The site on this target, an ArnR1-like winged helix-turn-helix domain-containing protein from Thermocladium, poses a problem of mixed chemistry. Its helices present aromatic and aliphatic side chains bordered by arginines, lysines and glutamates, so a binder has to cover a greasy surface while accommodating the charges around it.

Target sequence: MRDSKKKRSRIEIIADILKYLDNNGCSRPTRMSTALNLSYDKLMDYVKELAAKGMIETNIEGICITSRGLQFLREYIRWSSFAKSFGIDI

The starting design is a 67-residue minibinder: EEEEEEEEDDEEFVRAMLRLIRIIKRKYPKDSPEYREFKEVFRRMVGVLTEFLDPRLVAEVFEELQQ

Backbone model:
């Protein structure tokens, strides 16, 4: 089996960010970067991309997931679970 | 001290997707409920893939499904 030190794909990192926000609500970047094992600069690159795609929004509450972001996350989880049932980690 | 921040490898992700497609095609007839469910899940994911992955890589995955 893979161990946890392997690279994450862009899609996996994006899913991790959205999952964090779904679980924790609107959140601050510094706490997120530590929890998601990303440098602050790298996290903010993803935040910029996700905001541009409408999957998150940033306001005075912090970084918040949108309904579009939730929809993406749920579809990714469904697909990831399906792949895992065949021994494929995605 | 941070865990290894990894630059993602889109090609490795695509290879995993191709492997999954080959398994499904080998295991299930194209008119089976299982294959139909796979195509529905995959179709939903394709829209997401095109937002984040090189279109050429996404085309490889889609081409494999078509065969």
């Amino acid at each position: 089996m893979r161990d946890s030190k392997k690279k994450r794909s862009r899609i996996e990192i994006i899913a991790d960010i959205l999952k964090y926000l779904d679980n924790n609500g609107c959140s601050r970047p510094t706490r997120m970067s530590t929890a998601l094992n990303l440098s602050y600069d790298k996290l903010m690159d993803y935040v910029k991309e996700l905001a541009a795609k409408g999957m998150i929004e940033t306001n005075i509450e912090g970084i918040c997931i949108t309904s579009r972001g939730l929809q993406f996350l749920r579809e990714y989880i469904r697909w990831s679970s399906f792949a895992k049932s065949f021994g494929i980690d995605i | 001290e941070e865990e290894e921040e990894e630059e993602e490898d889109d090609e490795e992700f695509v290879r995993a997707m191709l492997r999954l497609i080959r398994i499904i095609k080998r295991k299930y007839p194209k008119d089976s409920p299982e294959y139909r469910e796979f195509k529905e899940v995959f179709r939903r994911m394709v829209g997401v893939l095109t937002e984040f992955l090189d279109p050429r890589l996404v085309a490889e995955v889609f081409e494999e499904l078509q065969q």

All structures and binding effects described here are computed predictions, and none has been measured. Each candidate is made from the best design so far, called the parent, and compared with it. Mutations always refer to the binder.

The first candidate combines E5P and F38Y. In the parent, Glu5 of the binder's first helix grazes target Asn37 and Lys42, while Phe38 of its second helix rests on target Phe82. Next to the parent, this variant is predicted to bind about equally well. The proline makes no steady contact, and the tyrosine stays on Phe82, suggesting that there is room for a hydroxyl. Binder Glu7 and Glu8 gain polar contacts with no evident net benefit, and the starting design remains the parent.

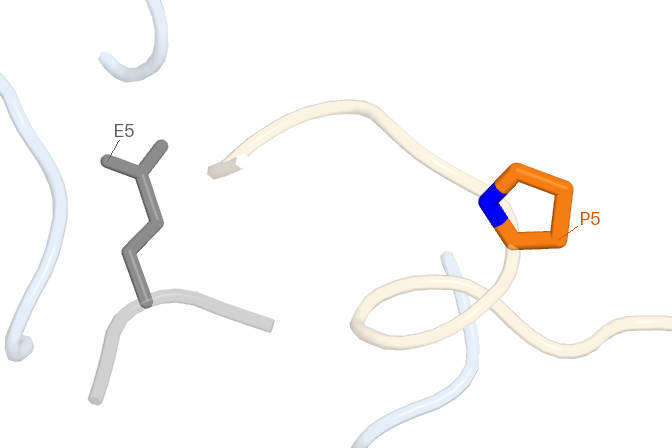
E5P is shown with the old binder laid onto the new pose, the old side chain gray and the new one orange; target residues, blue in close-ups, are too distant to be drawn here. Each close-up shows one of several predicted models, with close polar atoms joined by dashes; the description keeps to bonds found in a majority of the models.

E4D shortens an acidic side chain in the first helix that has no steady contact with the target. Set against the parent, the variant is modelled as a roughly equivalent binder and is not kept. The aspartate also finds no partner, as might be expected when the same charge stays at a peripheral position.

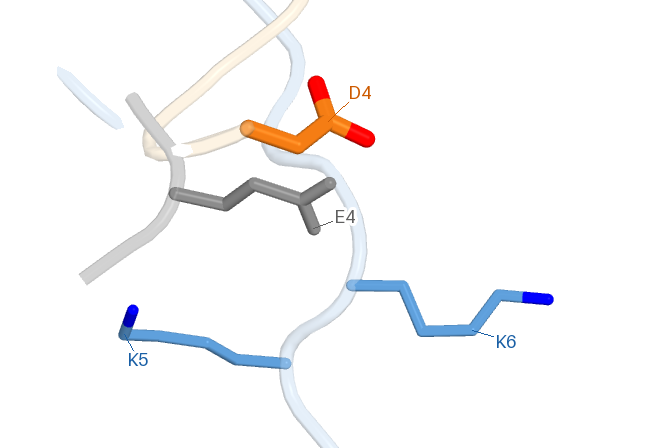
E4D is shown with target Lys5 and Lys6.

E6T and M17L both alter the first helix, where Glu6 brushes target Lys6, Lys7 and Arg8, and binder Met17 lies against target Trp79. Together they leave predicted binding essentially unchanged, and neither is retained. The threonine settles against target Lys7, while the leucine touches target Trp79 and Ile90. One nonpolar side chain appears able to replace another at position 17.

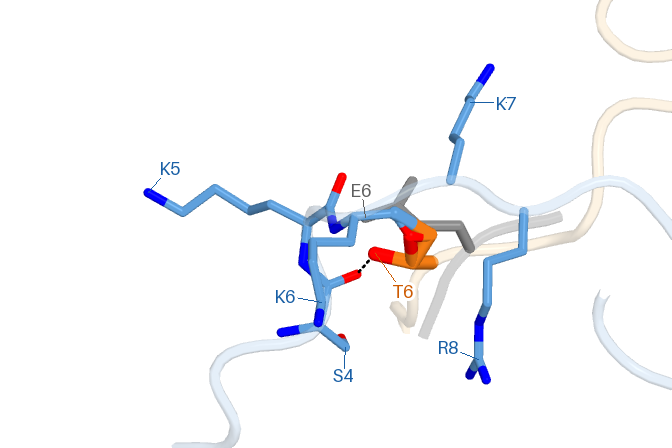
E6T is shown with target Ser4, Lys5, Lys6, Lys7 and Arg8.

F52L replaces a ring on the second helix that sits among target Ile11, Ile14, Glu49, Leu50, Lys53, Met55 and Phe72. The mutation spares predicted affinity without improving it, so the parent stands. Leucine keeps the contacts with target Ile11, Ile14, Met55 and Phe72, and its backbone forms a hydrogen bond to target Arg10. This pocket probably needs hydrophobic bulk more than it needs an aromatic ring.

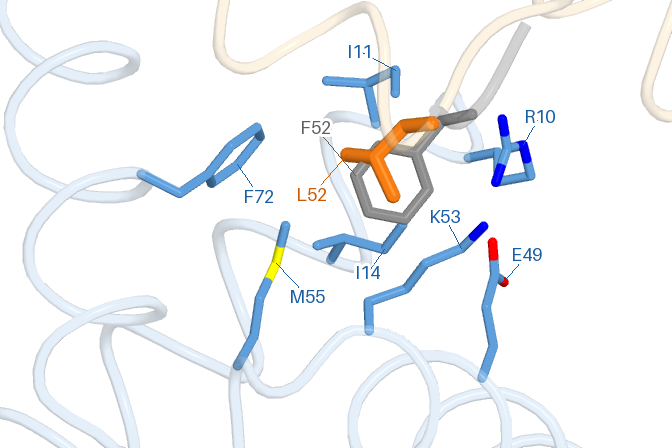
F52L is shown with target Arg10, Ile11, Ile14, Glu49, Lys53, Met55 and Phe72.

E3D trims a glutamate near the binder's N-terminus that only skims target Asn37. With this mutation, computed binding stays about where it was. The aspartate has no lasting contact, which suggests that the original touch contributes little. The parent is unchanged.

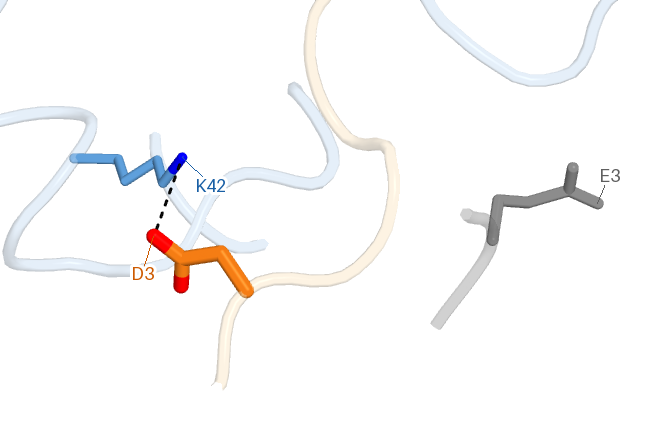
E3D is shown with target Lys42, the old binder laid onto the new pose.

E34T and M45F come together on the second helix. Binder Glu34 has no steady partner, whereas Met45 leans on target Tyr76 and Trp79. The pair improves predicted binding, and this candidate becomes the parent. The new phenylalanine spans target Glu75, Tyr76 and Trp79, and the threonine lightly touches target Phe82 and Phe86. Elsewhere, binder Glu37 and Phe38 reach target Phe82 and Trp79, respectively, and binder Glu6 forms a backbone hydrogen bond with target Arg8. A broad, rigid ring plausibly suits this aromatic surface, and removing a charge beside the target's phenylalanines may also help, but neither mutation is tested alone.

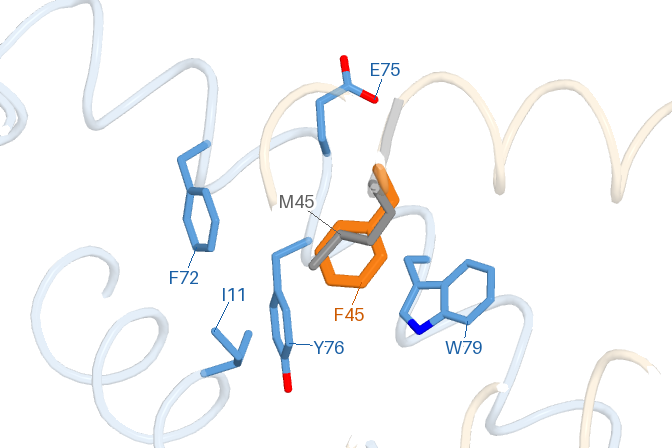
M45F is shown with target Ile11, Phe72, Glu75, Tyr76 and Trp79.

The next candidate carries E6Q and L20S. Binder Glu6 makes the backbone hydrogen bond with target Arg8, and binder Leu20 contacts target Trp79, Phe82, Ala83, Phe86 and Ile88. Next to the parent, the variant is expected to bind about as well, and it is not adopted. The glutamine exchanges the hydrogen bond for glancing contacts, and the serine reaches only target Ile88. The contacts do not explain why losing so much nonpolar packing has so little effect.

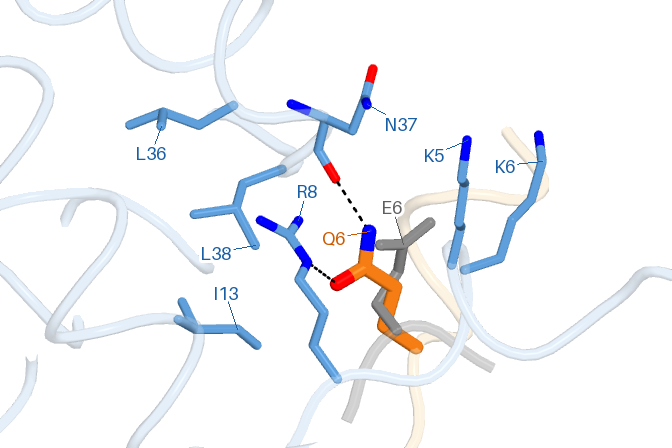
E6Q is shown with target Lys5, Lys6, Arg8, Ile13, Leu36, Asn37 and Leu38.

E8R reverses the charge of a first-helix residue that lies along target Lys7, Arg8 and Ser9 and pairs its backbone with that of Arg8. Set against the parent, the variant is a weaker binder in the prediction and is dropped. The arginine preserves these contacts, although binder Glu6 loses its own backbone hydrogen bond. Because the preceding candidate loses that bond without penalty, the likelier cause is a positive charge placed beside a strongly basic stretch of the target.

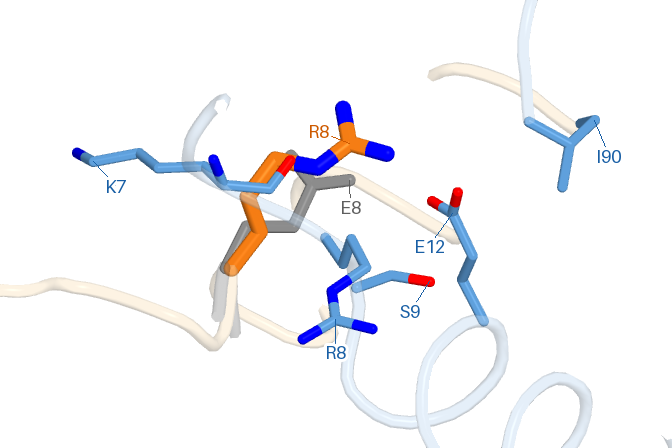
E8R is shown with target Lys7, Arg8, Ser9, Glu12 and Ile90.

F38M puts a flexible side chain in place of the second-helix ring that now touches target Trp79 and Phe82. It helps modelled binding and is carried forward with E34T and M45F. Methionine retains only the Phe82 contact. Meanwhile, the binder's acidic segment rearranges: Asp9 meets target Ser9 and hydrogen-bonds to the backbone of target Arg10, binder Glu6 moves from target Arg8 to Arg10, and binder Glu7 loses a salt bridge with target Lys42. The local contacts do not account for the gain, though methionine may let the helices settle in a way that neither phenylalanine nor tyrosine allows.

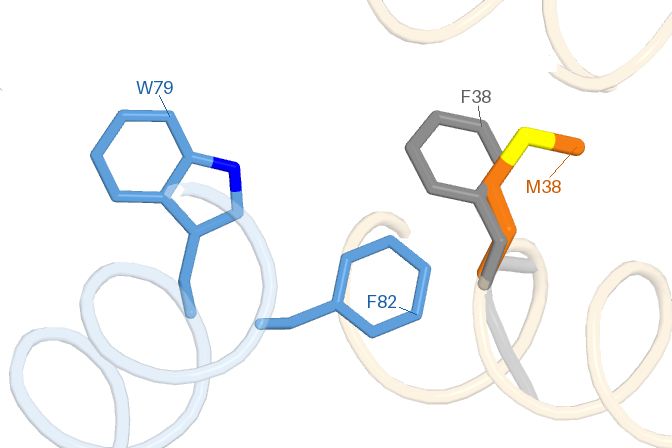
F38M is shown with target Trp79 and Phe82.

V41D introduces a carboxylate on the second helix, where valine sits against target Arg78 and Trp79. The mutation compromises predicted affinity and is discarded. The aspartate forms a salt bridge with Arg78, but the binder shifts, and its residues 13, 17 and 41 all lose contact with target Trp79. The hydrogen bond from binder Asp9 also disappears. The new ion pair probably cannot repay the loss of nonpolar cover around the tryptophan.

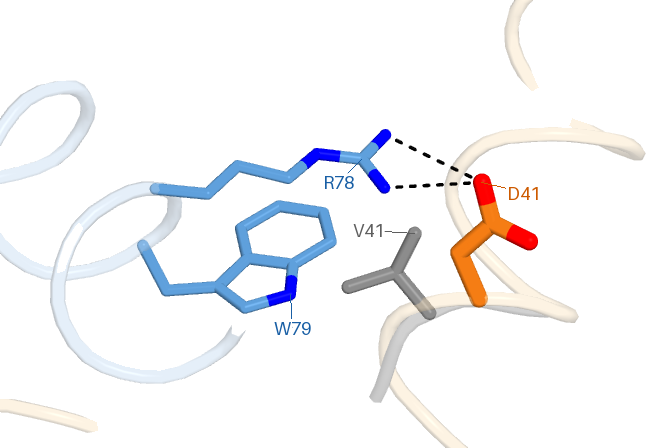
V41D is shown with target Arg78 and Trp79, the old binder laid onto the new pose.

D10N neutralizes a first-helix aspartate that forms a salt bridge with target Arg10. With this mutation, computed binding goes down, and the parent is retained. The asparagine only grazes target Arg10 and Ile11, and binder Glu6 and Asp9 lose their contacts in the same region. Since asparagine is close to aspartate in size and shape, the negative charge is probably what matters.

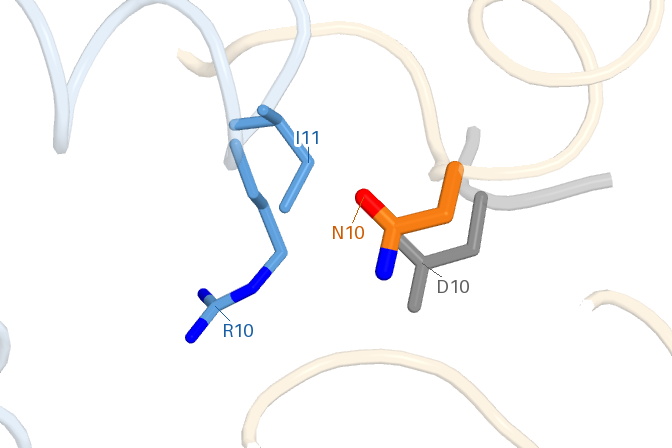
D10N is shown with target Arg10 and Ile11.

E6K reverses the charge of another binder residue that lies against target Arg10, in this case without a salt bridge. The mutation does not appreciably move predicted binding and is not kept. Lysine touches Arg10 just as glutamate does, suggesting that charge matters much less at binder position 6 than at positions 8 and 10.

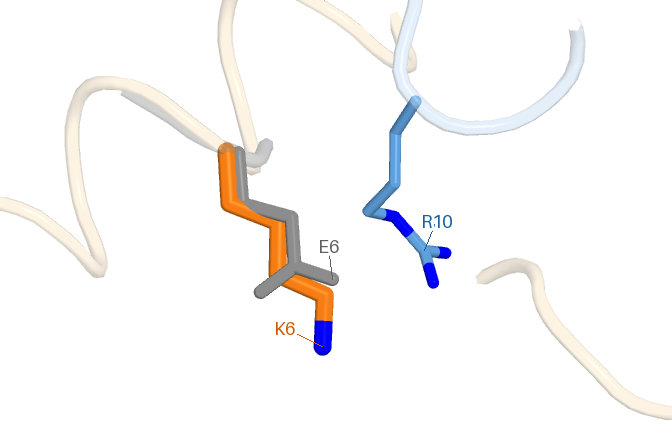
E6K is shown with target Arg10.

L49N substitutes a polar amide for a second-helix leucine that contacts target Ile11. Next to the parent, the variant is predicted to bind far worse, and it is rejected. The asparagine lies against target Phe72 instead. Binder Asp9 loses its hold on target Ser9 and Arg10, and binder Phe42 parts from target Phe82. An amide in these nonpolar surroundings probably gives up water without finding replacement hydrogen bonds, and it may also disturb the binder's own packing.

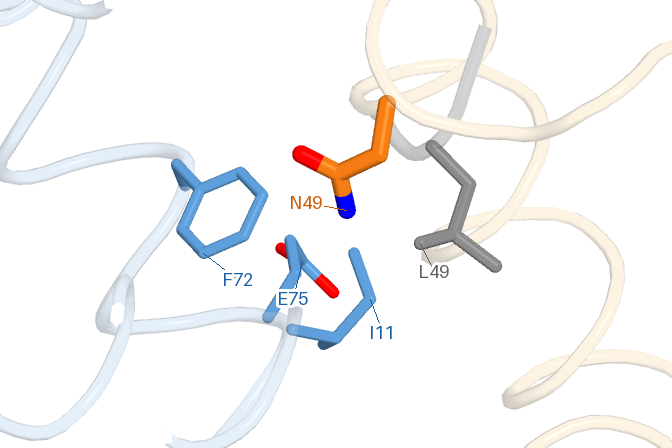
L49N is shown with target Ile11, Phe72 and Glu75.

E51I and L53I alter the end of the second helix and the loop after it. Binder Glu51 touches target Met55, forms a salt bridge with target Arg68 and hydrogen-bonds through its backbone to target Lys53, while binder Leu53 rests on target Ile11. Set against the parent, this variant is modelled as a stronger binder, and both mutations are carried forward. The isoleucine at 51 gives up the salt bridge, keeps the backbone bond and lies against both Lys53 and Met55. The one at 53 stays on Ile11, and binder Asp9 gains contact with target Arg10. Nonpolar packing may be worth more here than the ion pair, although the effects of the two mutations cannot be separated.

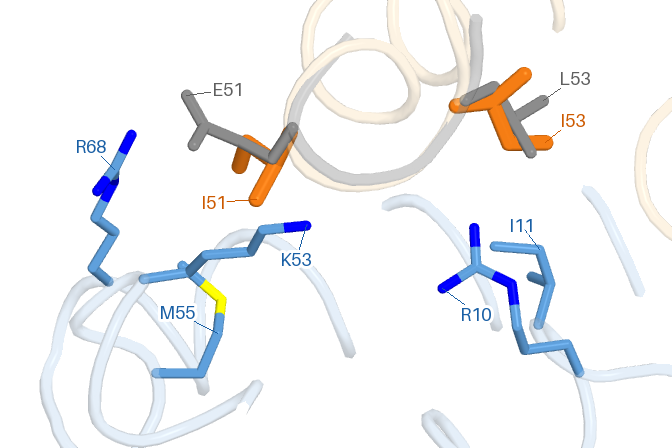
E51I and L53I are shown with target Arg10, Ile11, Lys53, Met55 and Arg68.

A16K and V41D place charges at two small nonpolar positions. In the parent, Ala16 touches target Ile90, and Val41 touches target Trp79. Together the mutations severely hurt predicted binding, and neither is kept. The lysine reaches target Ile88, Asp89 and Ile90 and hydrogen-bonds to the Asp89 backbone. The aspartate again trades Trp79 for a salt bridge with target Arg78, and the binder again shifts. Given its effect alone, V41D probably accounts for part of the loss, while the share due to A16K is uncertain.

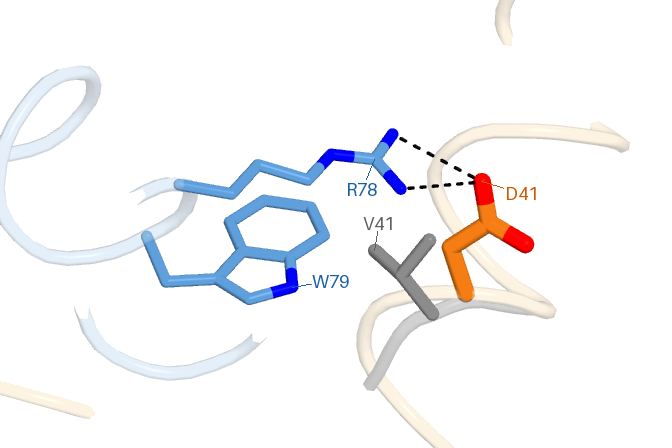
V41D is shown with target Arg78 and Trp79, the old binder overlaid on this candidate's pose.

V41D is next paired with L49A, changing the binder valine on target Trp79 and the binder leucine on target Ile11. The combination greatly compromises predicted affinity, and the parent stands. The aspartate pairs with target Arg78 in a shifted pose, and the alanine scarcely reaches target Ile11 and Phe72. L49A is not tested alone, but the result agrees with L49N in suggesting that position 49 needs a substantial hydrophobic side chain.

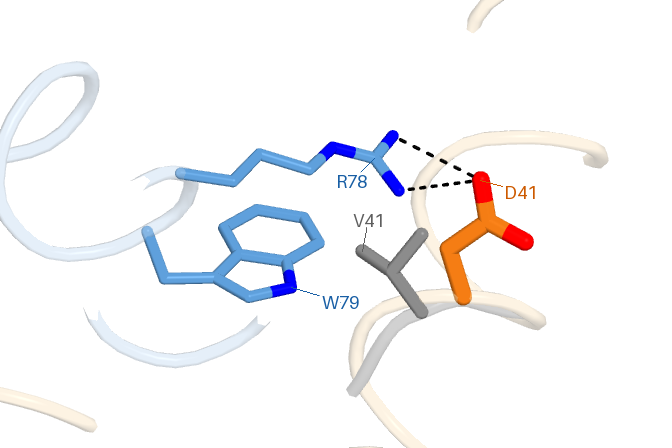
V41D is shown beside target Arg78 and Trp79, with the old binder superimposed on the new pose.

E6R and I51A change one residue in each of the binder's first two helices. Glu6 lies against target Arg10 and near the like charge of target Glu49, while binder Ile51 contacts target Lys53 and Met55. With this pair, computed binding stays roughly level, and the parent is retained. The arginine still touches Arg10, now as a like charge, and the alanine keeps only the backbone hydrogen bond to Lys53. Unless the two mutations offset each other, the isoleucine's side-chain contacts are dispensable, which cautions against crediting them for the earlier gain.

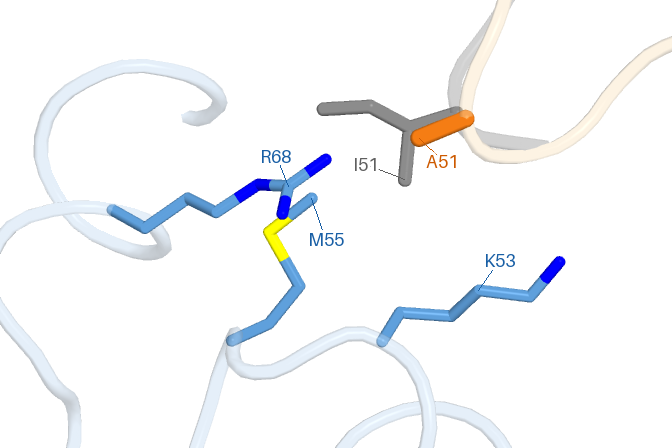
I51A is shown with target Lys53, Met55 and Arg68.

The best design overall carries E34T, F38M, M45F, E51I and L53I. It is predicted to bind far better than the starting design, and its interface is modelled with confidence.

Final sequence: EEEEEEEEDDEEFVRAMLRLIRIIKRKYPKDSPTYREMKEVFRRFVGVLTIFIDPRLVAEVFEELQQ

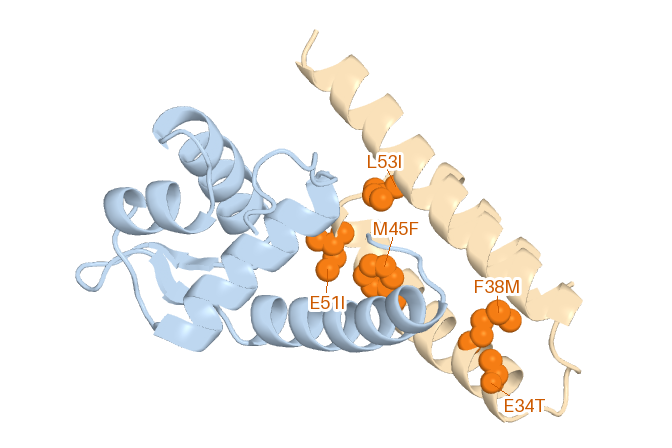
The whole final complex is shown with the target pale blue, the binder pale orange and the side chains that differ from the start as orange spheres.

For this target, the predictions favor a continuous nonpolar face with a few well-placed acids at its edge. Binder Phe13, Met17, Val41, Phe42 and Phe45 surround target Trp79, while binder Leu20, Ile24, Thr34 and Met38 cover the patch formed by target Phe82 and Phe86. Methionine is favored at position 38, as is phenylalanine at 45 together with threonine at 34. Around target Ile11, the interface rests on binder Leu49, a bulky hydrophobe such as phenylalanine or leucine at 52, and Ile53, which is favored in combination with a nonpolar residue at 51. Facing the target's basic N-terminal stretch, the predictions prefer aspartate at binder position 10 and glutamate over arginine at 8. Positions 3 to 6 tolerate every substitution tried, and position 20 accepts serine alongside E6Q despite its broad contacts. The changes to avoid are a positive charge at 8, loss of the charge at 10, a polar or probably a very small side chain at 49, and aspartate at 41, even though it offers a salt bridge.